# Editing an antibody against a YopX domain protein

The target is a YopX protein domain-containing protein from Mycobacteriaceae.

Target sequence: MMADSHLSMFVSNAWRERLGWDTMTSEQQETLAAYGLAMFRQGSDAARSSVRCDDIDKVKYEGRLVILEDGSRWEVDSFDVSTVDMWNADDKIAIIDGVMYNLTDADHADVSEED

Starting antibody Fv, with heavy (H:) and light (L:) chains each numbered sequentially: VH: EVQLVESGGGLVQPGRSLRLSCAASGFIVGERTMHWVRQAPGKGLEWVSGIKSRSDKTGYADSVKGRFTISRDNAKNSLYLQMNSLRAEDTALYYCAKNVDDKSHLGSFMDVWGQGTMVTVSS VL: DIQMTQSPSSVSASVGDRVTITCRATQGIYKGLAWYQQKPGKAPKLLIYAISKLHSGVPSRFSGSGSGTDFTLTISSLQPEDFATYYCQQSYNPPVTFGGGTKVEIK

Structure prediction before any mutation:
């Protein structure tokens, strides 16, 4: 079981040509492949941490404030208040880049977390 | 520098139409909620219409609903108000306004206003 | 629709006076309140939004307070340049509505 054969499975032939792969030492090859995997993992972790999922605990002020089961408080954009007023406790939501998607109702609203 | 410049006002007869324009500079008009607000001579402020940032969602005052249409053209960085079936009570100075860019507060708060364009509806 | 009632309709005051203007909404508006200043022949200028947040470049003598349906704009020490009309505005939801205005006159 060799580390070189495991890591080389992740480096395509096209990329090996661009990199001059065959001119590298085994140590250089392993280092470059490990770096690529580290960058991929970083990107995957960043993508996962930018999405928050929860259930609605309650909607207050007739759609202006959403409180999630984790206790977090989210102000709703004034243009979205009438939409969010129709949302219910236990609706499932995901938050991506300041947008709350109601996965139960297939709706969305712009939101901002309160401190 | 953020600026808004309104144009297209004038004297028109009742029942006619006008289209107001608002040229924006210093920001991208599609990335901010935008508003039209009017002020009749010697009177207070009246919100007319708004269009939500990055959205086609719009709102209208009851007094203009069905007659006025807000729109924007991101390529020209401009906001428009189509005013149909004009009435004498539509006579006012019409302002274009930009919503604040404050992620912590999602209300309709108008931080930059144009100089206004005057619309006079009279026979 | 939410109506905004503003009082007084006008006030005369001297430079250095404390001036208080009130605004009342017909229902609770959460944090959806702003104050604007308008001088003759000029567009309105945002002073305070979200009840109490001072807009950039606005002097600290201006402050806002209140909750629920009752809100106050205070000018702690009136200056000659504060001669203007002041409007409150709810930003809870469309249609957006303004108060009737308060004219501040300096004696």
């Amino acid at each position: 079981m060799m580390a070189d054969s495991h890591l080389s499975m992740f480096v395509s032939n096209a990329w090996r040509e661009r990199l001059g792969w065959d001119t590298m030492t085994s140590e250089q090859q392993e280092t470059l492949a490990a770096y690529g995997l580290a960058m991929f993992r970083q990107g995957s972790d960043a993508a996962r941490s930018s999405v928050r999922c929860d259930d609605i605990d309650k909607v207050k002020y007739e759609g202006r404030l959403v409180i999630l089961e984790d206790g977090s408080r989210w102000e709703v954009d004034s243009f979205d208040v009438s939409t969010v007023d129709m949302w219910n406790a236990d609706d499932k939501i995901a938050i991506i880049d300041g947008v709350m998607y109601n996965l139960t109702d297939a709706d969305h609203a712009d939101v901002s977390e309160e401190d | 520098e953020v600026q808004l410049v309104e144009s297209g006002g004038g004297l028109v007869q009742p029942g006619r139409s006008l289209r107001l324009s608002c040229a924006a500079s210093g920001f991208i008009v599609g990335e901010r909620t935008m508003h039209w607000v009017r002020q009749a001579p010697g009177k207070g402020l009246e919100w007319v219409s708004g269009i939500k940032s990055r959205s086609d969602k719009t709102g209208y005052a009851d007094s203009v609903k069905g007659r006025f249409t807000i729109s924007r053209d991101n390529a020209k960085n401009s906001l428009y108000l189509q005013m149909n079936s004009l009435r004498a009570e539509d006579t006012a100075l019409y302002y274009c306004a930009k919503n604040v860019d404050d992620k912590s507060h999602l209300g309709s708060f108008m931080d930059v206003w144009g100089q206004g364009t005057m619309v006079t509806v009279s026979s | 629709d939410i109506q905004m009632t503003q009082s007084p309709s006008s006030v005369s005051a001297s430079v250095g006076d404390r001036v208080t203007i009130t605004c009342r909404a017909t229902q609770g508006i959460y944090k959806g309140l702003a104050w604007y200043q308008q001088k003759p022949g000029k567009a309105p200028k945002l002073l305070i939004y979200a009840i109490s947040k001072l807009h950039s470049g606005v002097p600290s003598r201006f402050s806002g307070s209140g909750s629920g349906t009752d809100f106050t704009l205070t000018i702690s020490s009136l200056q000659p340049e504060d001669f203007a009309t002041y409007y409150c505005q709810q930003s809870y939801n469309p249609p957006v509505t303004f108060g009737g205005g308060t004219k501040v006159e300096i004696k």

All structures and binding outcomes here are predictions from computation, not measurements.

## Trial 1

The first edits were H:G50R and H:K57M. H:Gly50 grazed target Phe79, and H:Lys57 formed a salt bridge with target Asp80.

The pair was predicted to be deleterious. No reliable bound structure emerged, so crowding by arginine and the loss of lysine's charge are only possible explanations.

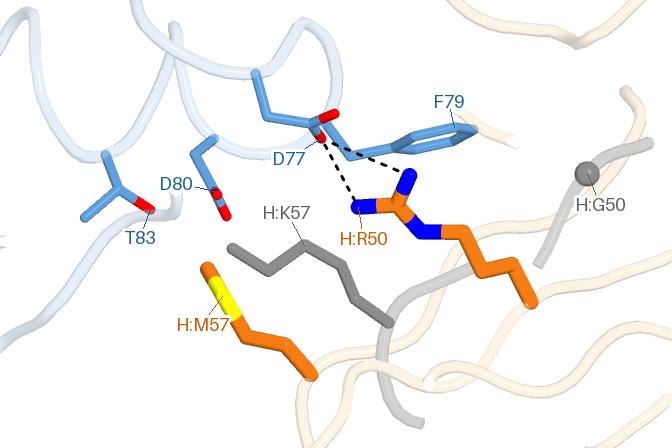
H:G50R and H:K57M near target Phe79 and Asp80, with old side chains gray, new ones orange and target residues blue. Only one of the repeated predictions is pictured each time, with dashes for its possible hydrogen bonds; the description keeps to bonds found in a majority of the models.

## Trial 2

H:K52H was paired with H:L106Q. H:Lys52 made salt bridges to target Asp80 and Asp110, while H:Leu106 lay against Glu75, Val76, Asp77, Val111 and Ser112.

Predicted affinity was lower. Histidine hydrogen-bonded to Asp77 and Asp110 but, being shorter and mostly uncharged, replaced neither salt bridge. Glutamine kept the packing but lost a backbone hydrogen bond to Ser78. Either loss could have mattered.

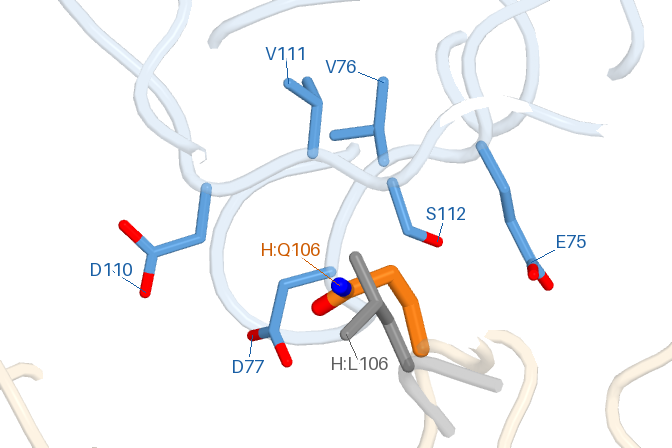
H:L106Q beside target Glu75, Val76, Asp77, Val111 and Ser112.

## Trial 3

H:S104H and H:G107P both changed CDR-H3. H:Ser104 brushed target Glu75 and Ser112, and H:Gly107 brushed Arg64 and Ser78.

This variant underperformed in silico, and its placement on the target was uncertain. Proline restricts the backbone and might have distorted the loop, though histidine's bulk could also have contributed.

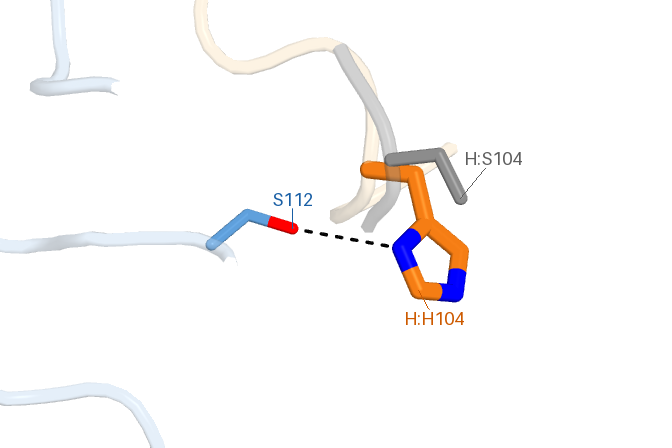
H:S104H near target Ser112.

## Trial 4

Next came H:S108T and L:G32Y. H:Ser108 hydrogen-bonded to target Ser78, while L:Gly32 had only slight contact with Arg64.

The edits were predicted to be harmful. Tyrosine gained a hydrogen bond to Glu75, but threonine made no lasting contact, and CDR-H3 lost backbone bonds to Glu75 and Ser112. The added bulk may have nudged that loop out of place.

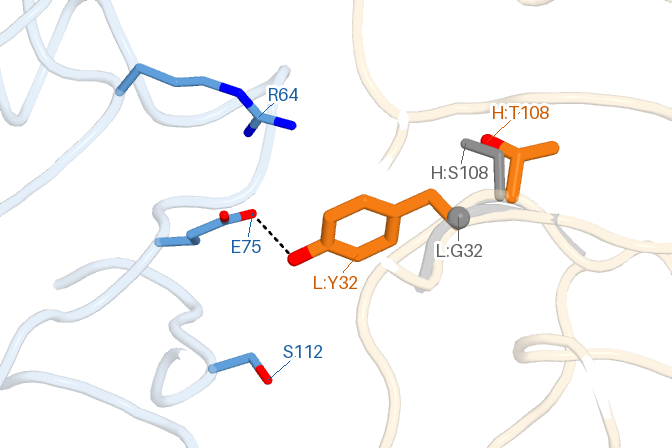
L:G32Y and H:S108T with target Arg64, Glu75 and Ser112, the old binder overlaid on the new pose.

## Trial 5

This trial combined H:S53N and L:G28E. H:Ser53 skimmed target Asp110, and L:Gly28 had no consistent contact.

By the model, the variant was more likely to bind, and it became the baseline. Glutamate packed against target Tyr61, asparagine lightly touched Asp77 and Asp110, and H:Lys52 gained a salt bridge to Asp77. The extra packing and charge pairing plausibly helped, although neither edit was tested alone.

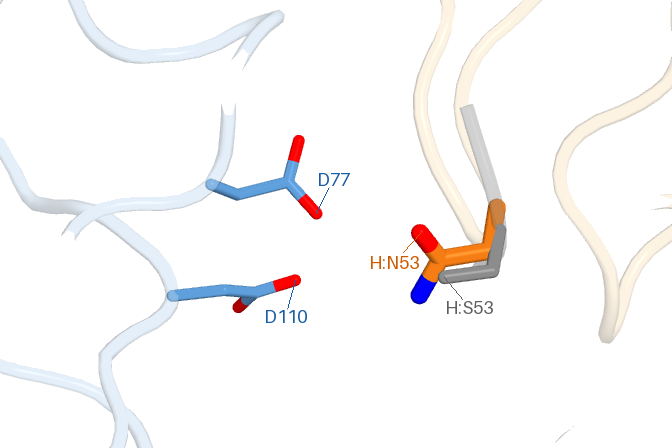
H:S53N near target Asp77 and Asp110.

## Trial 6

H:I51T accompanied H:G107L. H:Ile51 was marginally in contact with target Phe79, as H:Gly107 was with Arg64 and Ser78.

Predicted affinity was much lower, and the complex could not be modeled with confidence. Both replacements of H:Gly107 had now accompanied uncertain structures, suggesting a need for glycine's small size or flexibility, though each came with another edit.

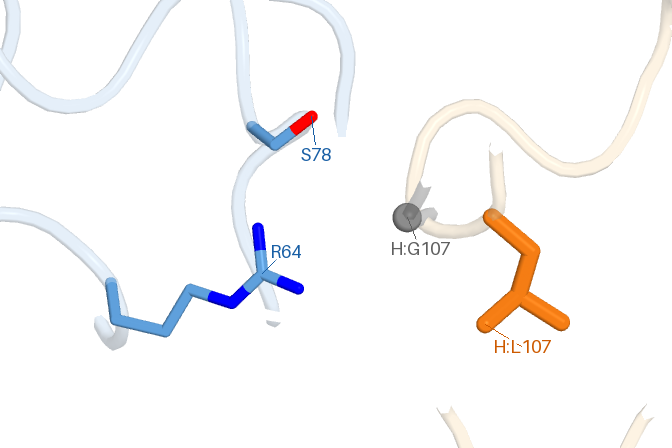
H:G107L near target Arg64 and Ser78.

## Trial 7

The edits were H:L106K and L:Y92L. H:Leu106 packed on target Glu75 through Asp77, Val111 and Ser112. L:Tyr92 rested on Tyr61 and Arg64 and hydrogen-bonded to both.

Predicted to be beneficial, both were carried forward. Lysine preserved the packing and the backbone bonds to Glu75 and Ser78, though not one to Arg64. Its charge may suit these acidic surroundings, even without a salt bridge. L:Leu92 gave up Tyr61 but held Arg64, and neighboring L:Asn93 gained a hydrogen bond to target Glu62.

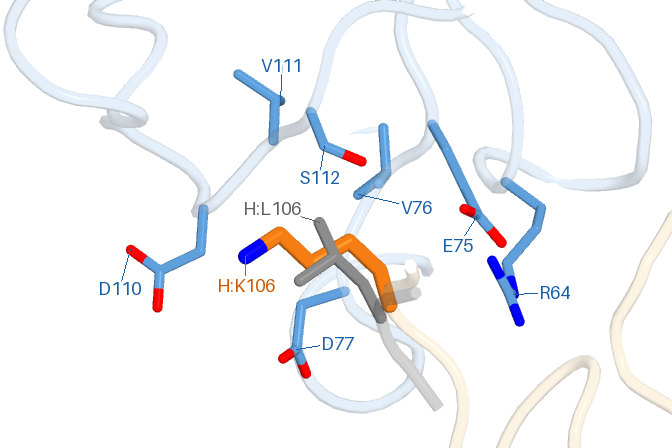
H:L106K among target Glu75, Val76, Asp77, Val111 and Ser112.

## Trial 8

H:H105Y was tried with L:G32S. H:His105 sat at the fringe of target Glu75 and Ser112, and L:Gly32 at the fringe of Arg64.

The combination was predicted to be neutral, leaving the baseline in place. Tyrosine remained peripheral. Serine hydrogen-bonded to Arg64, but H:Ser108 lost its bond to Ser78, perhaps canceling the gain.

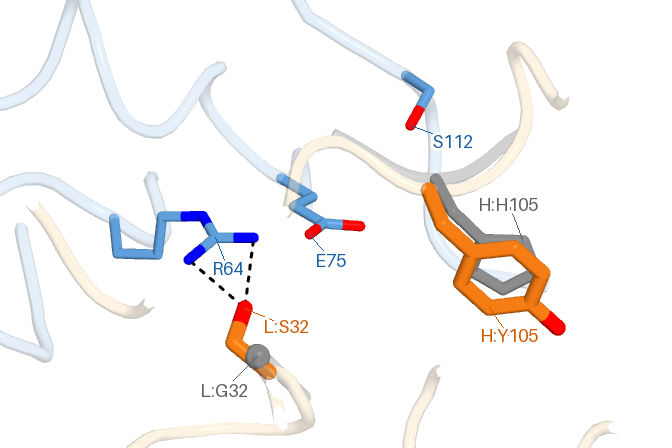
H:H105Y and L:G32S with target Arg64, Glu75 and Ser112.

## Trial 9

L:G32S returned with the reversion H:N53S. L:Gly32 grazed target Arg64, while H:Asn53 grazed Asp77 and Asp110.

Predicted affinity was about the same, and neither edit was kept. The Arg64 bond again appeared as H:Ser108 let go of Ser78. H:Ser53 made no regular contact, hinting that asparagine's light touch there contributed little.

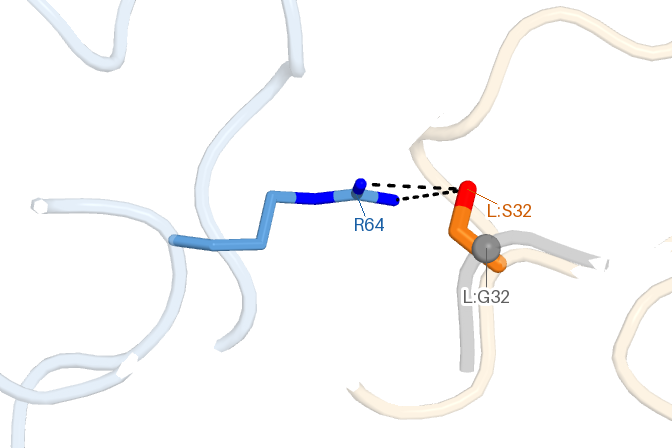
L:G32S beside target Arg64.

## Trial 10

H:G30L went in with H:S104G. H:Gly30 had no stable contact, and H:Ser104 bonded to target Ser112 through its backbone.

The edits were predicted to be harmless, but the baseline stayed. Leucine found no partner, and glycine retained the Ser112 bond, which needs no side chain.

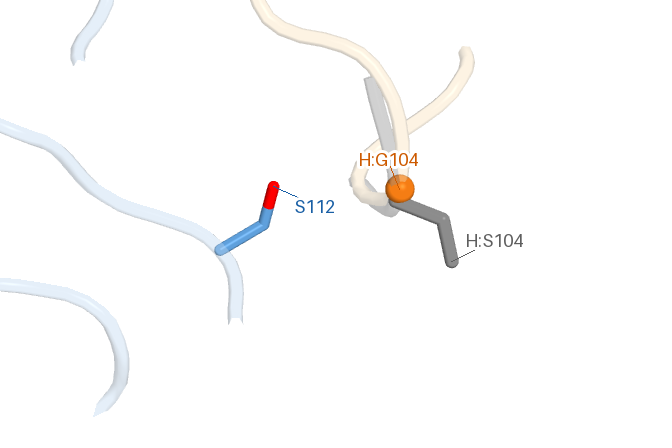
H:S104G beside target Ser112.

## Trial 11

H:T33R and L:S91P altered two contact residues. H:Thr33 packed against target Phe79, and the backbone of L:Ser91 hydrogen-bonded to Arg64.

The model made this variant far less likely to bind. Arginine kept Phe79 and added a salt bridge to Asp77, but L:Pro91 and L:Leu92 both lacked the backbone bonds to Arg64, and L:Pro94 left Phe79. Proline may have reshaped CDR-L3, at a cost the new charge pair could not cover.

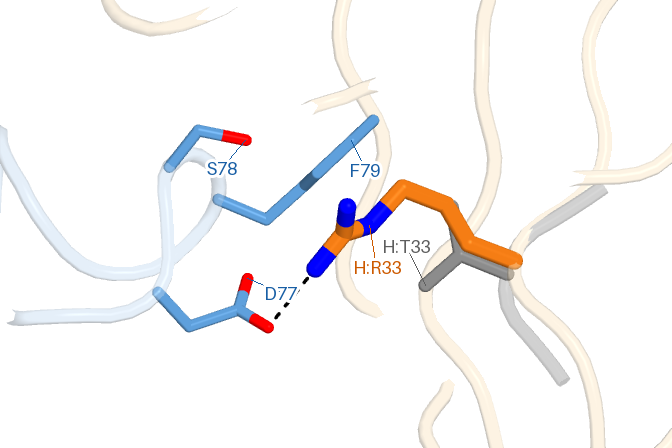
H:T33R near target Asp77, Ser78 and Phe79.

## Trial 12

H:G50F was combined with H:K57M. H:Gly50 brushed target Phe79, while H:Lys57 paired with Asp80 and hydrogen-bonded to Thr83.

The pair was predicted to be strongly deleterious. Phenylalanine packed on Phe79, but uncharged methionine lost both polar interactions. As in trial 1, removing the lysine coincided with enlarging H:Gly50, so their effects could not be separated.

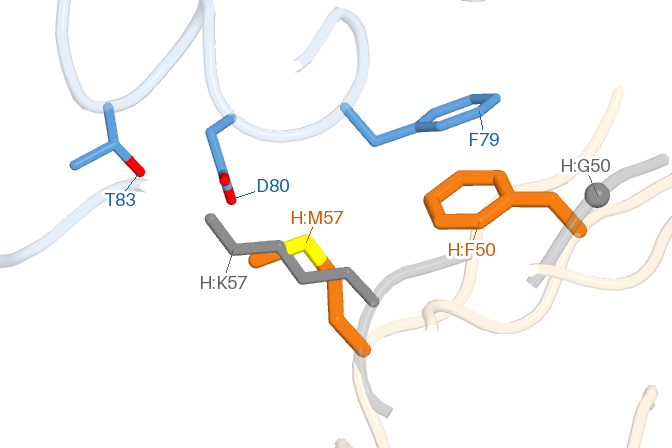
H:G50F and H:K57M near target Phe79, Asp80 and Thr83.

## Trial 13

This time L:G32S came with L:P95V. L:Gly32 lightly touched target Arg64, and L:Pro95 had no persistent contact.

The variant outperformed the baseline in silico and replaced it. Serine again bonded to Arg64, and H:Ser108 again lost Ser78. Valine made no steady contact, but L:Pro94 gained packing on Ser78 and H:Lys57 on Phe79, while L:Asn93 lost its contacts. Since L:G32S had appeared in neutral pairs, valine may have helped indirectly by letting CDR-L3 resettle.

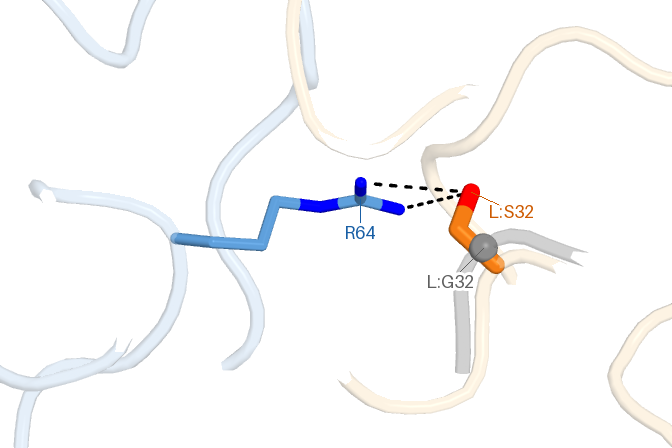
L:G32S and target Arg64.

## Trial 14

H:I51L joined L:S32W. H:Ile51 skimmed target Phe79, and L:Ser32 hydrogen-bonded to Arg64.

Predicted affinity was lower. Leucine stayed peripheral, while tryptophan packed on Tyr61, Arg64 and Glu75 and bonded to Glu75. However, serine's Arg64 bond vanished, as did CDR-H3 backbone bonds to Ser78 and Ser112. As with tyrosine in trial 4, a large ring here may have displaced the heavy-chain loop.

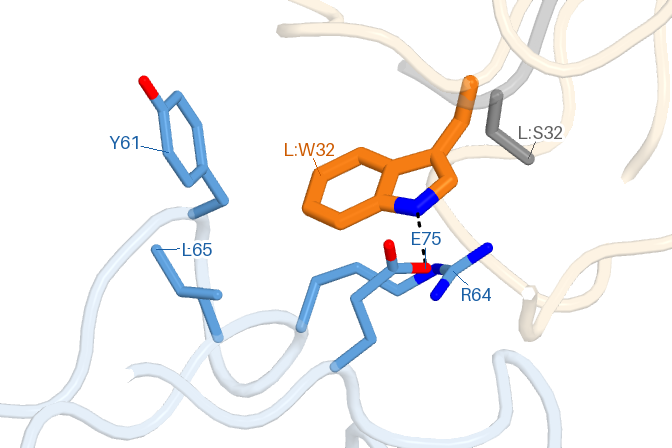
L:S32W among target Tyr61, Arg64, Leu65 and Glu75.

## Trial 15

H:N53R was paired with L:Y30K. H:Asn53 grazed target Asp77 and Asp110. L:Tyr30 packed against Tyr61, Arg64, Leu65, Glu75 and Glu114, also hydrogen-bonding to Glu114.

These edits were predicted to be very harmful. Arginine formed a salt bridge with Asp110 and lysine with Glu114, but lysine no longer packed on Glu75 or Glu114. Exposed charge pairs probably could not replace the ring's broad surface.

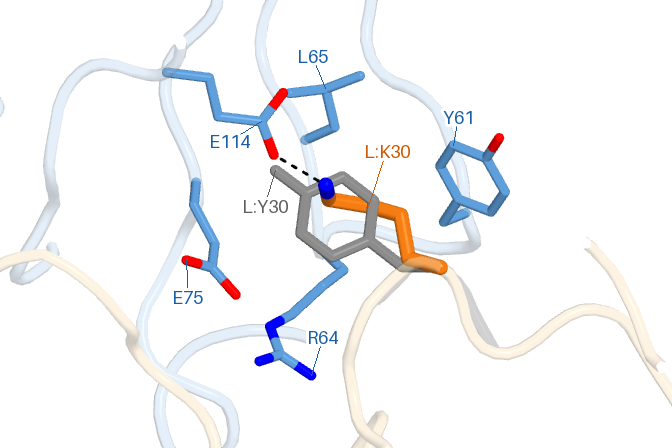
L:Y30K among target Tyr61, Arg64, Leu65, Glu75 and Glu114.

## Trial 16

The edits were H:K52Y and L:Y30R. H:Lys52 paired with target Asp80 and Asp110, while L:Tyr30 covered the patch around Tyr61, Arg64 and Glu114.

The variant underperformed badly in silico. H:Tyr52 hydrogen-bonded to Asp80 but lost the salt bridges. L:Arg30 paired with Glu114, yet shed packing on Arg64 and Glu75 and approached the like-charged target Arg73. Both edits plausibly hurt.

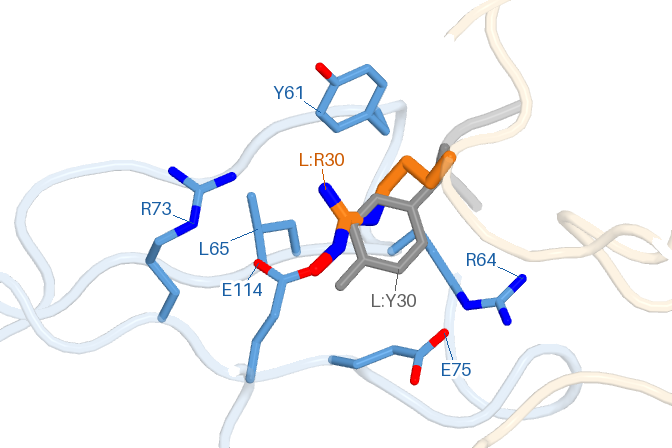
L:Y30R near target Tyr61, Arg64, Leu65, Arg73, Glu75 and Glu114.

## What the predictions favor

The best design came from trial 13 and carried H:S53N, H:L106K, L:G28E, L:G32S, L:Y92L and L:P95V. Its interface was confidently modeled, and its predicted affinity was much higher than the starting antibody's.

Final sequence: VH: EVQLVESGGGLVQPGRSLRLSCAASGFIVGERTMHWVRQAPGKGLEWVSGIKNRSDKTGYADSVKGRFTISRDNAKNSLYLQMNSLRAEDTALYYCAKNVDDKSHKGSFMDVWGQGTMVTVSS VL: DIQMTQSPSSVSASVGDRVTITCRATQEIYKSLAWYQQKPGKAPKLLIYAISKLHSGVPSRFSGSGSGTDFTLTISSLQPEDFATYYCQQSLNPVVTFGGGTKVEIK

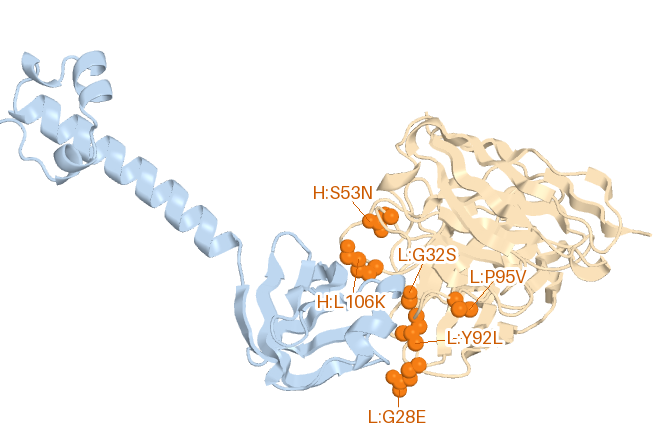
The final complex, with the target pale blue, the binder pale orange and side chains that differ from the start as orange spheres.

On the heavy chain, the predictions favored lysines at H:52 and H:57 to pair with target Asp80 and, for H:Lys52, Asp110. Both also packed on Phe79, alongside H:Thr33 and L:Pro94. H:106 suited a long side chain, here lysine, lying against Glu75 through Asp77, Val111 and Ser112, with its backbone bonded to Glu75 and Ser78.

On the light chain, they favored aromatic L:Tyr30 across the Tyr61 to Glu114 patch, with L:Glu28 against Tyr61. Target Arg64 was held by a small hydroxyl side chain at L:32 and the backbones of L:Ser91 and L:Leu92.

Although edits were always paired, the predictions argued against enlarging H:Gly50 or H:Gly107, placing large rings at L:32 or proline at L:91, removing the CDR-H2 lysines at H:52 and H:57, and trading L:Tyr30 for a positive charge. New salt bridges did not rescue designs that gave up established packing or backbone bonds.